User: The target is a bacterial acylphosphatase: MRRWEIDVQGKVQGVLFRASARDVAKKLGLKGYAMNCGDGTVHISVEGPEEQLDQFLQWCHQGPPAAVVTAVDHKISEPVGYQEFFIKR

The starting nanobody, numbered sequentially rather than by an antibody scheme: QVQLQESGGGLVQAGGSLRLSCAASGSNFRILGMDWDRQAPGKQRELVATITAGGDTDYADSVKGRFTISRDNAKNTVYLQMNSLKPEDTAVYYCNALIMLENGQLEDYWGQGTQVTVSS

Structure prediction before any mutation:
């Protein structure tokens, strides 16, 4: 059980990135949130088993069809105990 | 290339049972997680059941205790066992899968849907 803080850069807002991330995270059994940031990036806090976190990170490099992902960065943090994956405003 | 095909729908009397199948076909893929959704006429599509990559399951409140999602990885097939069916379960049922392709890409696939009709 780990928590990853992920920052996604590119054409990633207004392209269903957060909704798609929620759907992918749910199927992977991951919890957390996805948020649009003022600088045009998407920030994702996500926790679960490392195998599924790796798969989720791979998806973040792809993004949904309308997205153009140029960079993905992450760092490891302590789990928080999220009970669901939600879109944070 | 992966394709999903639902089967097992049909007409059944209230109180009856059906087992839906969603079979994935193609070359060199892995199913990570799967949902069953349904859409009744004039209503929005709703999530019915989920089985995650880790094997955890979750259900809509309206079907808890009556429906069971399961998977057979050897057959690349996910099932929805529907017991104690009610007329309000009448809908087109869709499977939706997150699939990892041979190149490591993750793709979202939908089946065509299968009609379930529950008569009173």
């Amino acid at each position: 059980m780990r928590r990853w803080e992920i920052d996604v850069q590119g054409k990633v807002q207004g392209v269903l990135f957060r909704a798609s991330a929620r759907d992918v995270a749910k199927k992977l059994g991951l919890k957390g949130y996805a948020m649009n940031c003022g600088d045009g990036t998407v920030h994702i806090s996500v926790e679960g088993p490392e195998e599924q976190l790796d798969q989720f990170l791979q998806w973040c490099h792809q993004g949904p069809p309308a997205a153009v992902v140029t960079a993905v960065d992450h760092k490891i943090s302590e789990p928080v105990g999220y009970q669901e994956f939600f879109i944070k405003r | 290339q992966v394709q999903l095909q639902e089967s097992g729908g049909g007409l059944v009397q209230a109180g009856g049972s059906l087992r839906l199948s969603c079979a994935a076909s193609g070359s060199n893929f892995r199913i990570l997680g799967m949902d069953w959704d349904r859409q009744a006429p004039g209503k929005q599509r709703e999530l019915v059941a989920t089985i995650t990559a880790g094997g955890d399951t979750d259900y809509a409140d309206s079907v808890k205790g009556r429906f069971t999602i399961s998977r057979d990885n050897a057959k690349n097939t996910v099932y929805l066992q529907m017991n104690s069916l009610k007329p309000e379960d009448t809908a087109v049922y869709y499977c939706n899968a997150l699939i990892m392709l041979e190149n490591g890409q993750l793709e979202d696939y939908w089946g065509q849907g299968t009609q379930v009709t529950v008569s009173s």

All structures and binding effects here are computed, not measured, and may be mistaken.

Binder glycine 104, in CDR3, grazes target Gln58 and Gln62. True or false: swapping glycine 104 to tyrosine would favor binding.

Model: False; it is predicted to disfavor binding greatly, so the starting design remains the baseline. No reliable pose emerges. Perhaps the loop cannot accommodate this large ring.

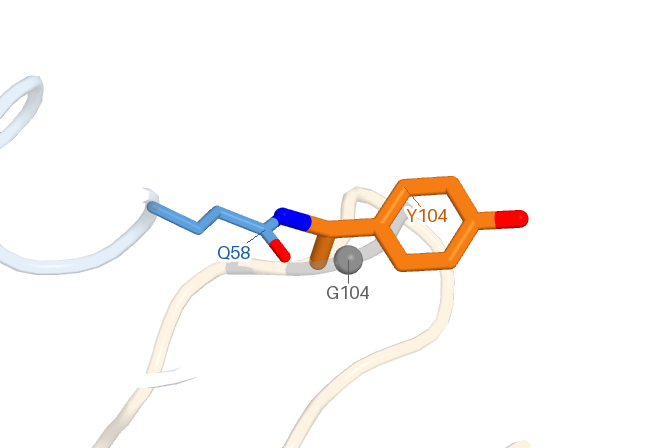
Glycine 104 to tyrosine near target Gln58, with the old residue gray, the new orange and the target blue. The close-ups each come from a single predicted structure, whose polar contacts are dashed; only those that persist from model to model count as bonds in the text.

User: Binder Leu32 rests on target Leu28 and Gln55, and binder Asp35 forms a salt bridge with target Lys27. Would leucine 32 to isoleucine plus aspartate 35 to serine be preferred over the baseline?

Model: No; neither design is predicted to bind better, so the baseline stays. Ile32 keeps only target Leu28, Ser35 hardly reaches Lys27, and binder Ala53 loses its backbone hydrogen bond. A new salt bridge from binder Asp58 to target Lys26 may compensate.

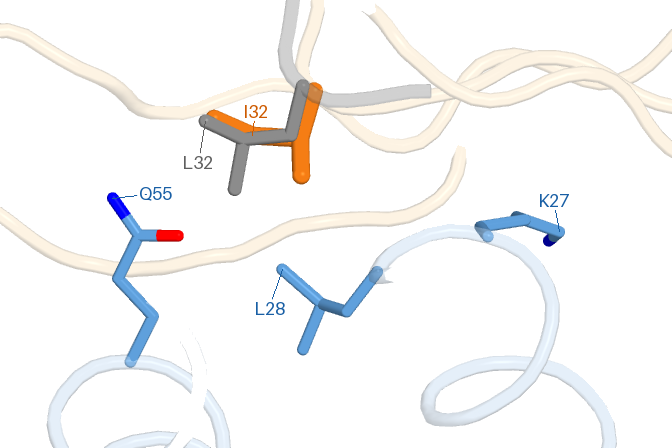
Leucine 32 to isoleucine, with target Lys27, Leu28 and Gln55.

User: Binder Arg30, in CDR1, brushes target Glu51 and Gln55. Would arginine 30 to lysine strengthen the grip?

Model: Yes, it strengthens predicted binding and becomes the baseline. Lys30 forms a salt bridge with target Glu51. Both side chains are positive, so lysine probably just places its charge better.

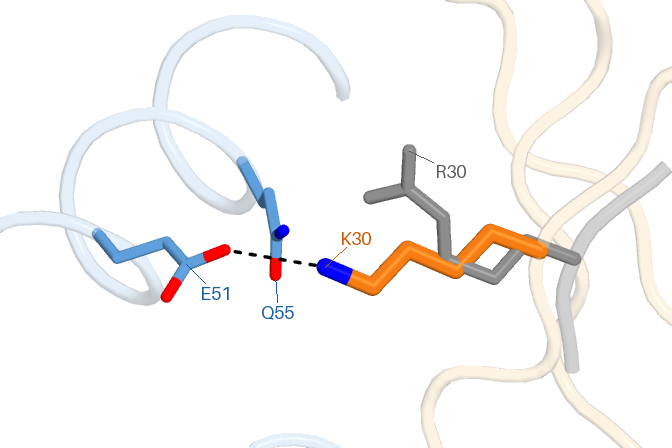
Arginine 30 to lysine, with target Glu51 and Gln55.

User: In CDR2, Thr50 skims target Lys26. Binder Ala53 lies against target Leu28 and Gln52 and makes a backbone-to-backbone hydrogen bond with Lys27. True or false: threonine 50 to leucine with alanine 53 to asparagine would favor binding.

Model: False; the pair is predicted to disfavor binding and is dropped. Leu50 meets target Lys26 and Lys27, but Asn53 loses the hydrogen bond and packing, and binder Thr52 leaves target Gly29. The loop may be displaced, though neither swap can be blamed alone.

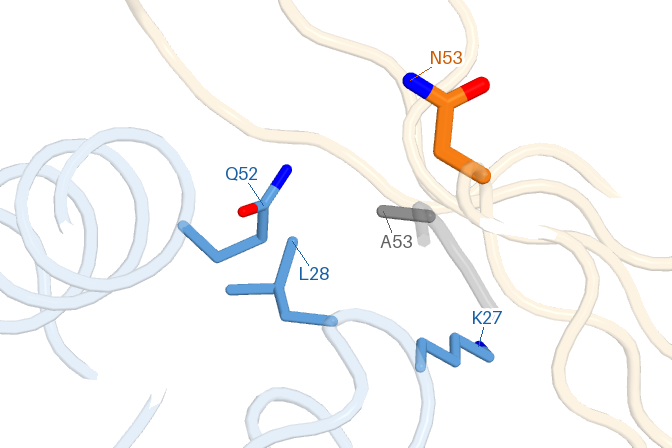
Alanine 53 to asparagine, with target Lys27, Leu28 and Gln52.

User: Binder Leu32 touches target Leu28 and Gln55. Binder Leu106, in CDR3, sits on target Gln55 and Trp59, with a backbone hydrogen bond to Gln62. Would leucine 32 to phenylalanine plus leucine 106 to tyrosine be preferred?

Model: No, the baseline is predicted to bind far better and stays. The variant has no dependable pose. Either ring, or both, might crowd a surface that fits leucine.

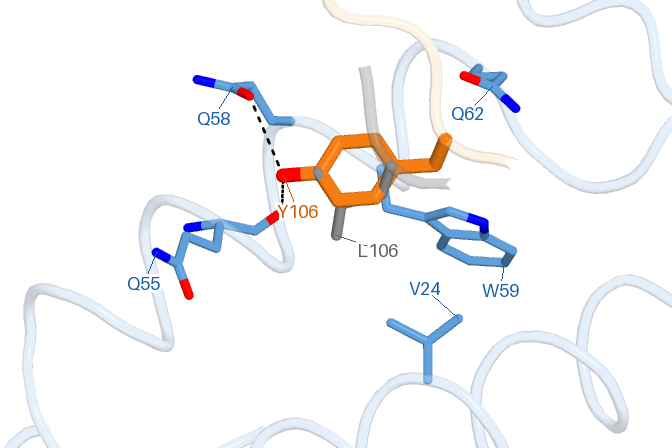
Leucine 106 to tyrosine, with target Val24, Gln55, Gln58, Trp59 and Gln62.

User: Binder Asp108, in CDR3, forms a salt bridge with target Lys27. Would aspartate 108 to isoleucine tighten the hold?

Model: Yes, predicted binding improves, making this the baseline. Ile108 packs against target Asp23, where a neutral side chain may suit better than an acid. The contacts explain this only partly: the salt bridges from binder positions 108 and 30 vanish, and binder Asp35 nears the like charge of Asp23.

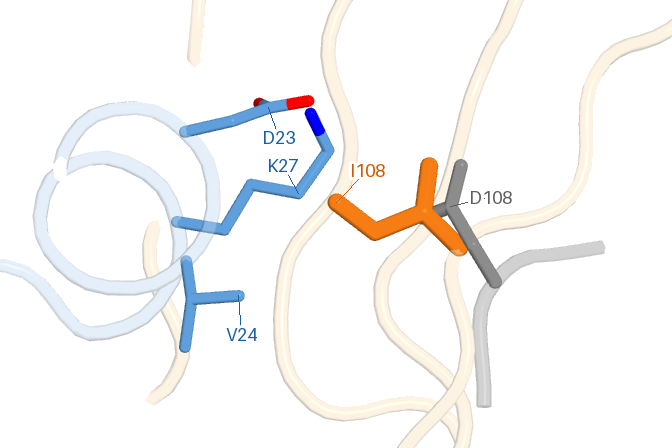
Aspartate 108 to isoleucine, with target Asp23, Val24 and Lys27.

User: Binder Gly33, in CDR1, lightly touches target Lys27. True or false: glycine 33 to glutamine would favor binding.

Model: False; predicted binding is far worse, and the swap is discarded. With no trustworthy pose, I can only infer that a side chain here intrudes on the space target Lys27 needs.

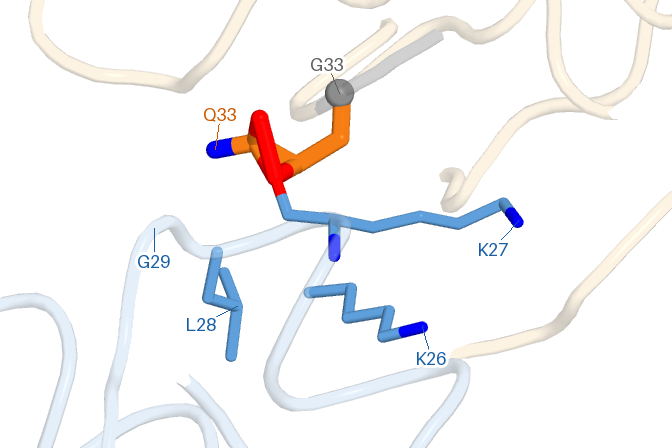
Glycine 33 to glutamine, with target Lys26, Lys27, Leu28 and Gly29.

User: Binder Gly104 still grazes target Gln58 and Gln62. Would the glycine 104 to histidine variant be preferred?

Model: No; the predictions put them about level, so glycine stays. His104 touches the same glutamines just as lightly. Glycine is apparently not essential, although the contacts don't explain why histidine is tolerated when tyrosine, in an earlier baseline, is not.

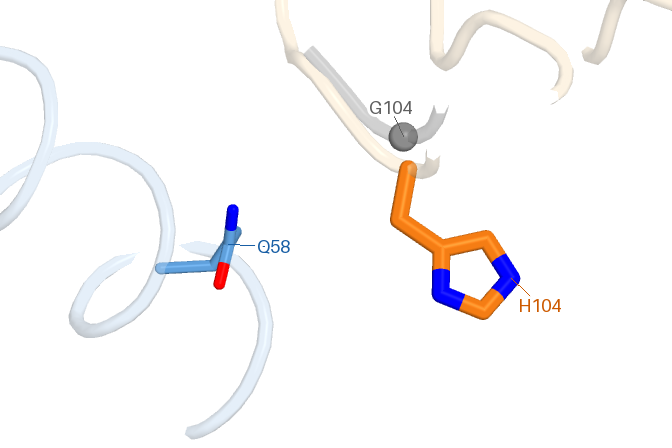
Glycine 104 to histidine, with target Gln58.

User: Binder Gly54, in CDR2, has no lasting target contact, and binder Gln105 leans on target Gln62. Would glycine 54 to threonine with glutamine 105 to arginine strengthen the grip?

Model: Yes, predicted binding is stronger, and both swaps join the baseline. Thr54 reaches target Pro49 and Gln52, while Arg105 keeps the Gln62 contact. The added packing is a plausible reason, but neither swap is isolated.

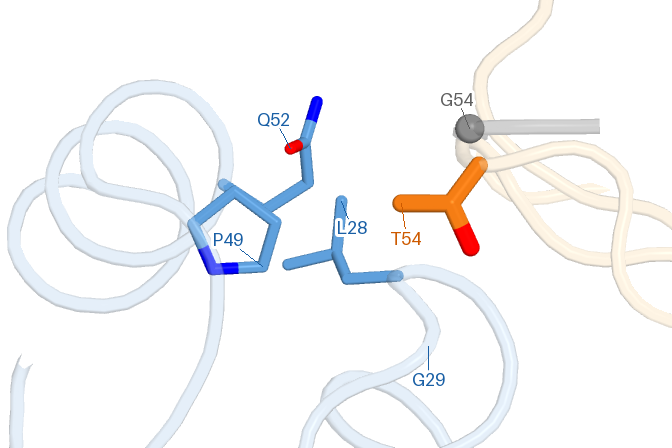
Glycine 54 to threonine, with target Leu28, Gly29, Pro49 and Gln52.

User: Binder Leu106 contacts target Gln55, Trp59 and Gln62. True or false: leucine 106 to valine would favor binding.

Model: False; it is expected to disfavor binding, so leucine stays. Val106 touches target Gln58 and Trp59 but loses Gln55 and the hydrogen bond to Gln62, and CDR2 contacts shift. Valine is probably too short to fill the site while the backbone stays in place.

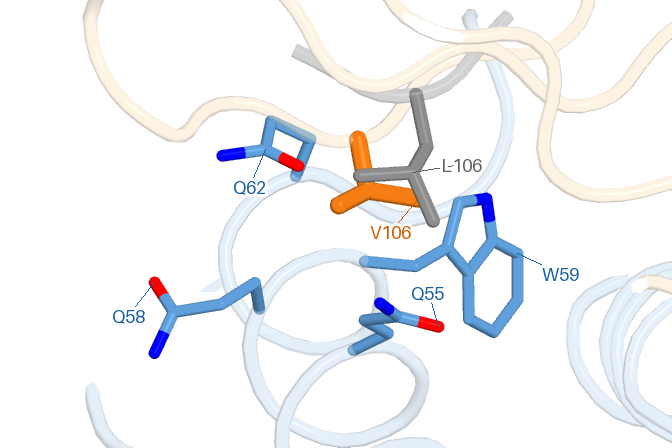
Leucine 106 to valine, with target Gln55, Gln58, Trp59 and Gln62.

User: Binder Thr54 rests against target Pro49 and Gln52. Would the threonine 54 to valine variant be preferred?

Model: No; neither is predicted to bind better, and threonine remains. Val54 keeps target Gln52 but not Pro49. The two side chains are similar in shape, which suggests the hydroxyl contributes little.

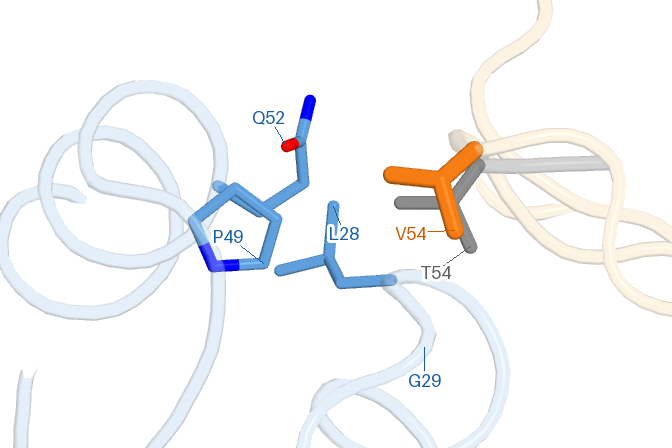
Threonine 54 to valine, with target Leu28, Gly29, Pro49 and Gln52.

User: Binder Leu98, in CDR3, nestles against target Val24, Lys27 and Leu28. Would leucine 98 to aspartate strengthen the grip?

Model: No, it greatly weakens the predicted grip, and the baseline holds. No convincing pose is found. Burying a charge against valine and leucine likely costs more than the nearby lysine could repay.

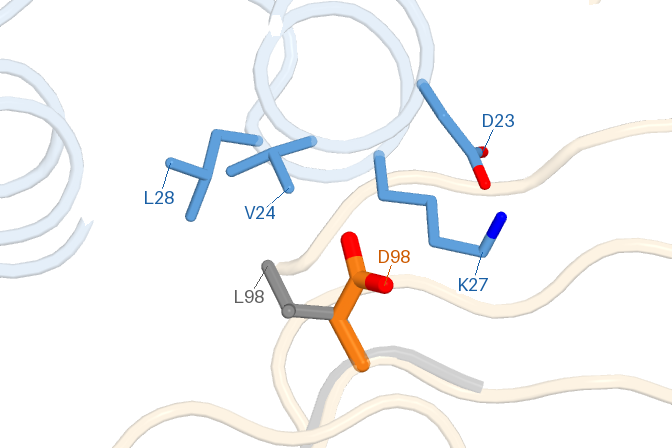
Leucine 98 to aspartate, laid onto the earlier design's pose, with target Asp23, Val24, Lys27 and Leu28.

User: Binder Asp58, in CDR2, makes no steady contact, while binder Leu106 meets target Gln55, Trp59 and Gln62. True or false: aspartate 58 to lysine with leucine 106 to isoleucine would favor binding.

Model: False; predicted binding is essentially unaffected, and neither swap is kept. Ile106 preserves leucine's contacts and adds target Gln58, while binder Lys58 lands near the like charge of target Lys31. The effects may cancel, or both may be small.

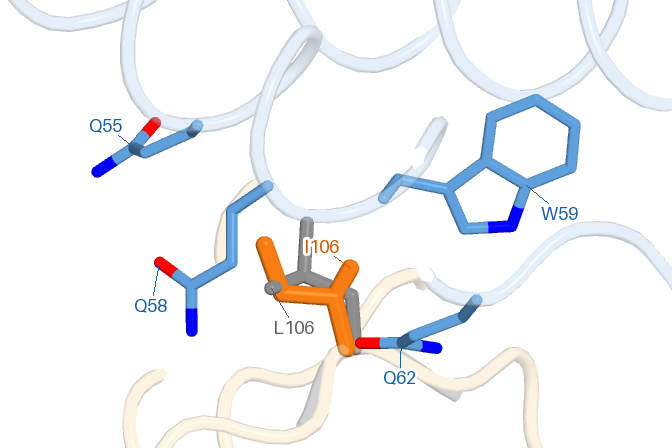
Leucine 106 to isoleucine, with target Gln55, Gln58, Trp59 and Gln62.

User: With binder Leu106 still on target Gln55 and Trp59 and bonded to Gln62, would leucine 106 to asparagine be preferred?

Model: No, the baseline is expected to bind far better and is retained. Asn106 keeps the Gln62 bond and hydrogen-bonds to the backbone of target Gln55, but no longer packs against Trp59. Polar bonding seems a poor substitute for nonpolar contact with that ring.

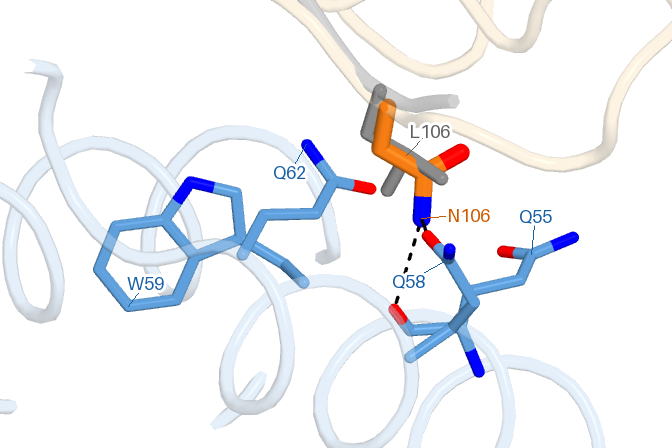
Leucine 106 to asparagine, with target Gln55, Gln58, Trp59 and Gln62.

User: Binder Ala53 touches target Leu28 and hydrogen-bonds to the Lys27 backbone. Would alanine 53 to leucine strengthen the grip?

Model: No, the modelled grip weakens, so alanine stays. Leu53 loses both interactions, and binder Thr54 leaves target Gln52. As with asparagine, a larger side chain probably holds the two backbones apart.

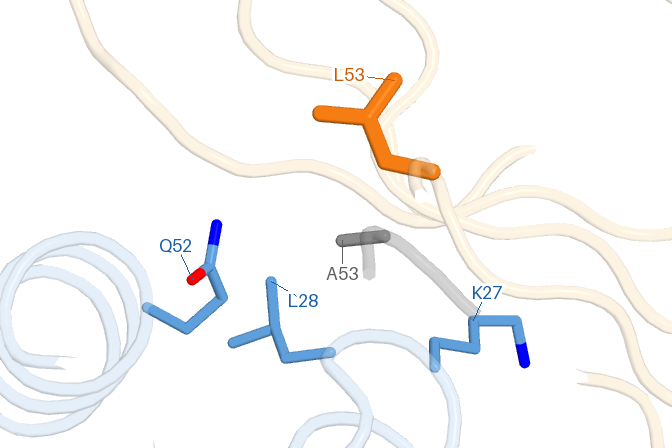
Alanine 53 to leucine, with target Lys27, Leu28 and Gln52.

User: Binder Gly55, in CDR2, has no consistent contact, and binder Leu106 meets target Gln55, Trp59 and Gln62. True or false: glycine 55 to aspartate with leucine 106 to isoleucine would favor binding.

Model: False; computed binding is about the same, so the baseline stands. Binder Asp55 finds no steady partner, and Ile106 again adds target Gln58 to leucine's contacts. Isoleucine looks like an even trade.

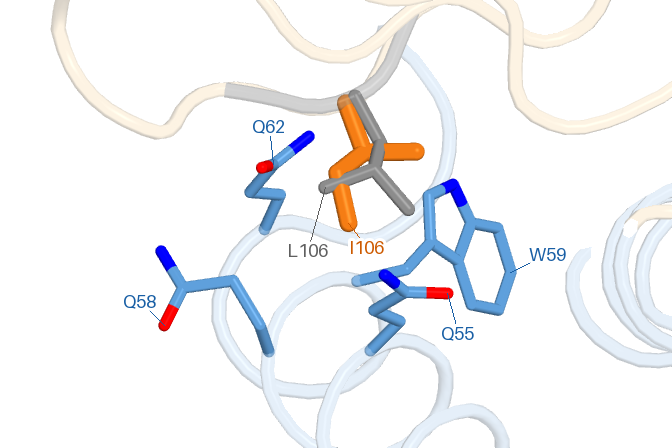
Leucine 106 to isoleucine, with target Gln55, Gln58, Trp59 and Gln62.

User: Binder Thr52 lies against target Gly29. Would the threonine 52 to asparagine variant be preferred?

Model: No; neither has a predicted edge, and threonine stays. Asn52 keeps target Gly29 and also touches Lys27, suggesting that either compact polar side chain fits.

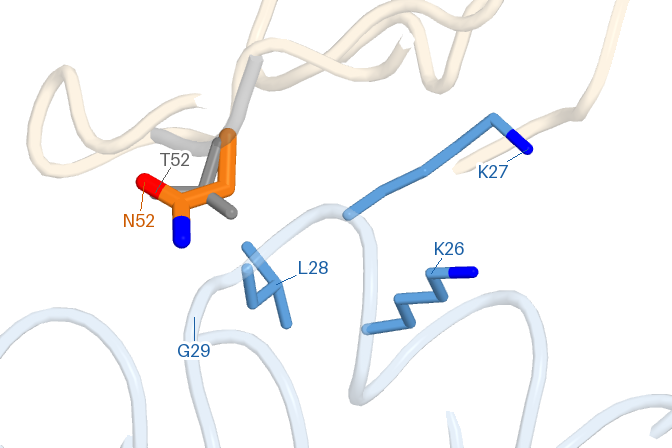
Threonine 52 to asparagine, with target Lys26, Lys27, Leu28 and Gly29.

User: Binder Thr54 touches target Pro49 and Gln52, and binder Leu106 meets target Gln55, Trp59 and Gln62. Would threonine 54 to isoleucine with leucine 106 to isoleucine strengthen the grip?

Model: No, predicted binding stays roughly where it was, and neither is adopted. Ile54 trades target Pro49 for Gly29 while keeping Gln52, and Ile106 adds target Gln58. Both sites seem to accept similar branched side chains.

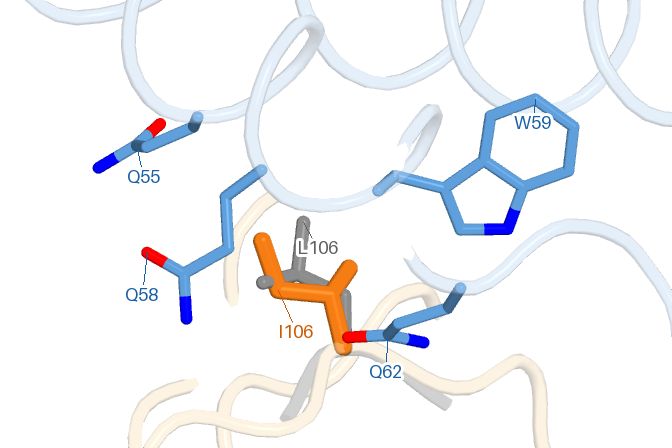
Leucine 106 to isoleucine, with target Gln55, Gln58, Trp59 and Gln62.

User: Which design comes out best, and what does this target want?

Model: The best carries arginine 30 to lysine, glycine 54 to threonine, glutamine 105 to arginine and aspartate 108 to isoleucine. It has a confidently modelled interface and is predicted to bind far better than the start: QVQLQESGGGLVQAGGSLRLSCAASGSNFKILGMDWDRQAPGKQRELVATITATGDTDYADSVKGRFTISRDNAKNTVYLQMNSLKPEDTAVYYCNALIMLENGRLEIYWGQGTQVTVSS

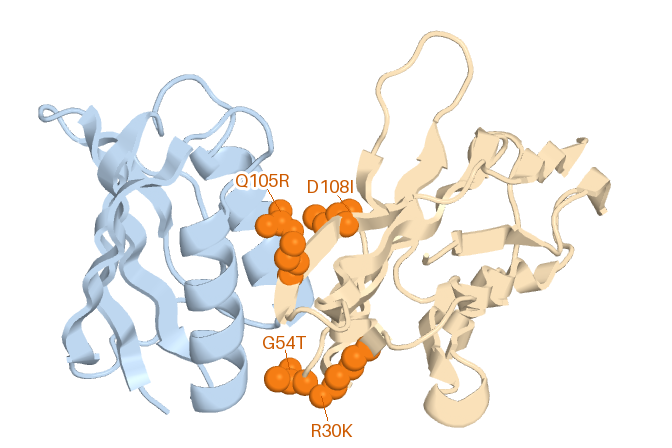
The final complex, with the target pale blue, the binder pale orange and the changed side chains as orange spheres.

The predictions favor nonpolar anchors on the target's helices: binder Leu98 against target Val24, Lys27 and Leu28, and leucine or isoleucine at binder position 106 against target Gln55 and Trp59, with the backbone bonded to Gln62. Binder Leu32 adds packing on target Leu28 and Gln55.

Target Lys27 is held by binder Asp35, Asn96 and the backbone of Ala53, and the predictions favor keeping binder positions 33 and 53 small beside it. They also favor binder Lys30, whose salt bridge to target Glu51 is present again in the final model, and isoleucine over aspartate at binder position 108, beside target Asp23. Threonine or a similar branched residue suits binder position 54, against target Gln52, though the predicted gain there is shared with Arg105.

On the binder, the predictions argue against aspartate at 98, valine or asparagine at 106, glutamine at 33, larger residues at 53, tyrosine at 104, and aromatic rings at 32 and 106 together.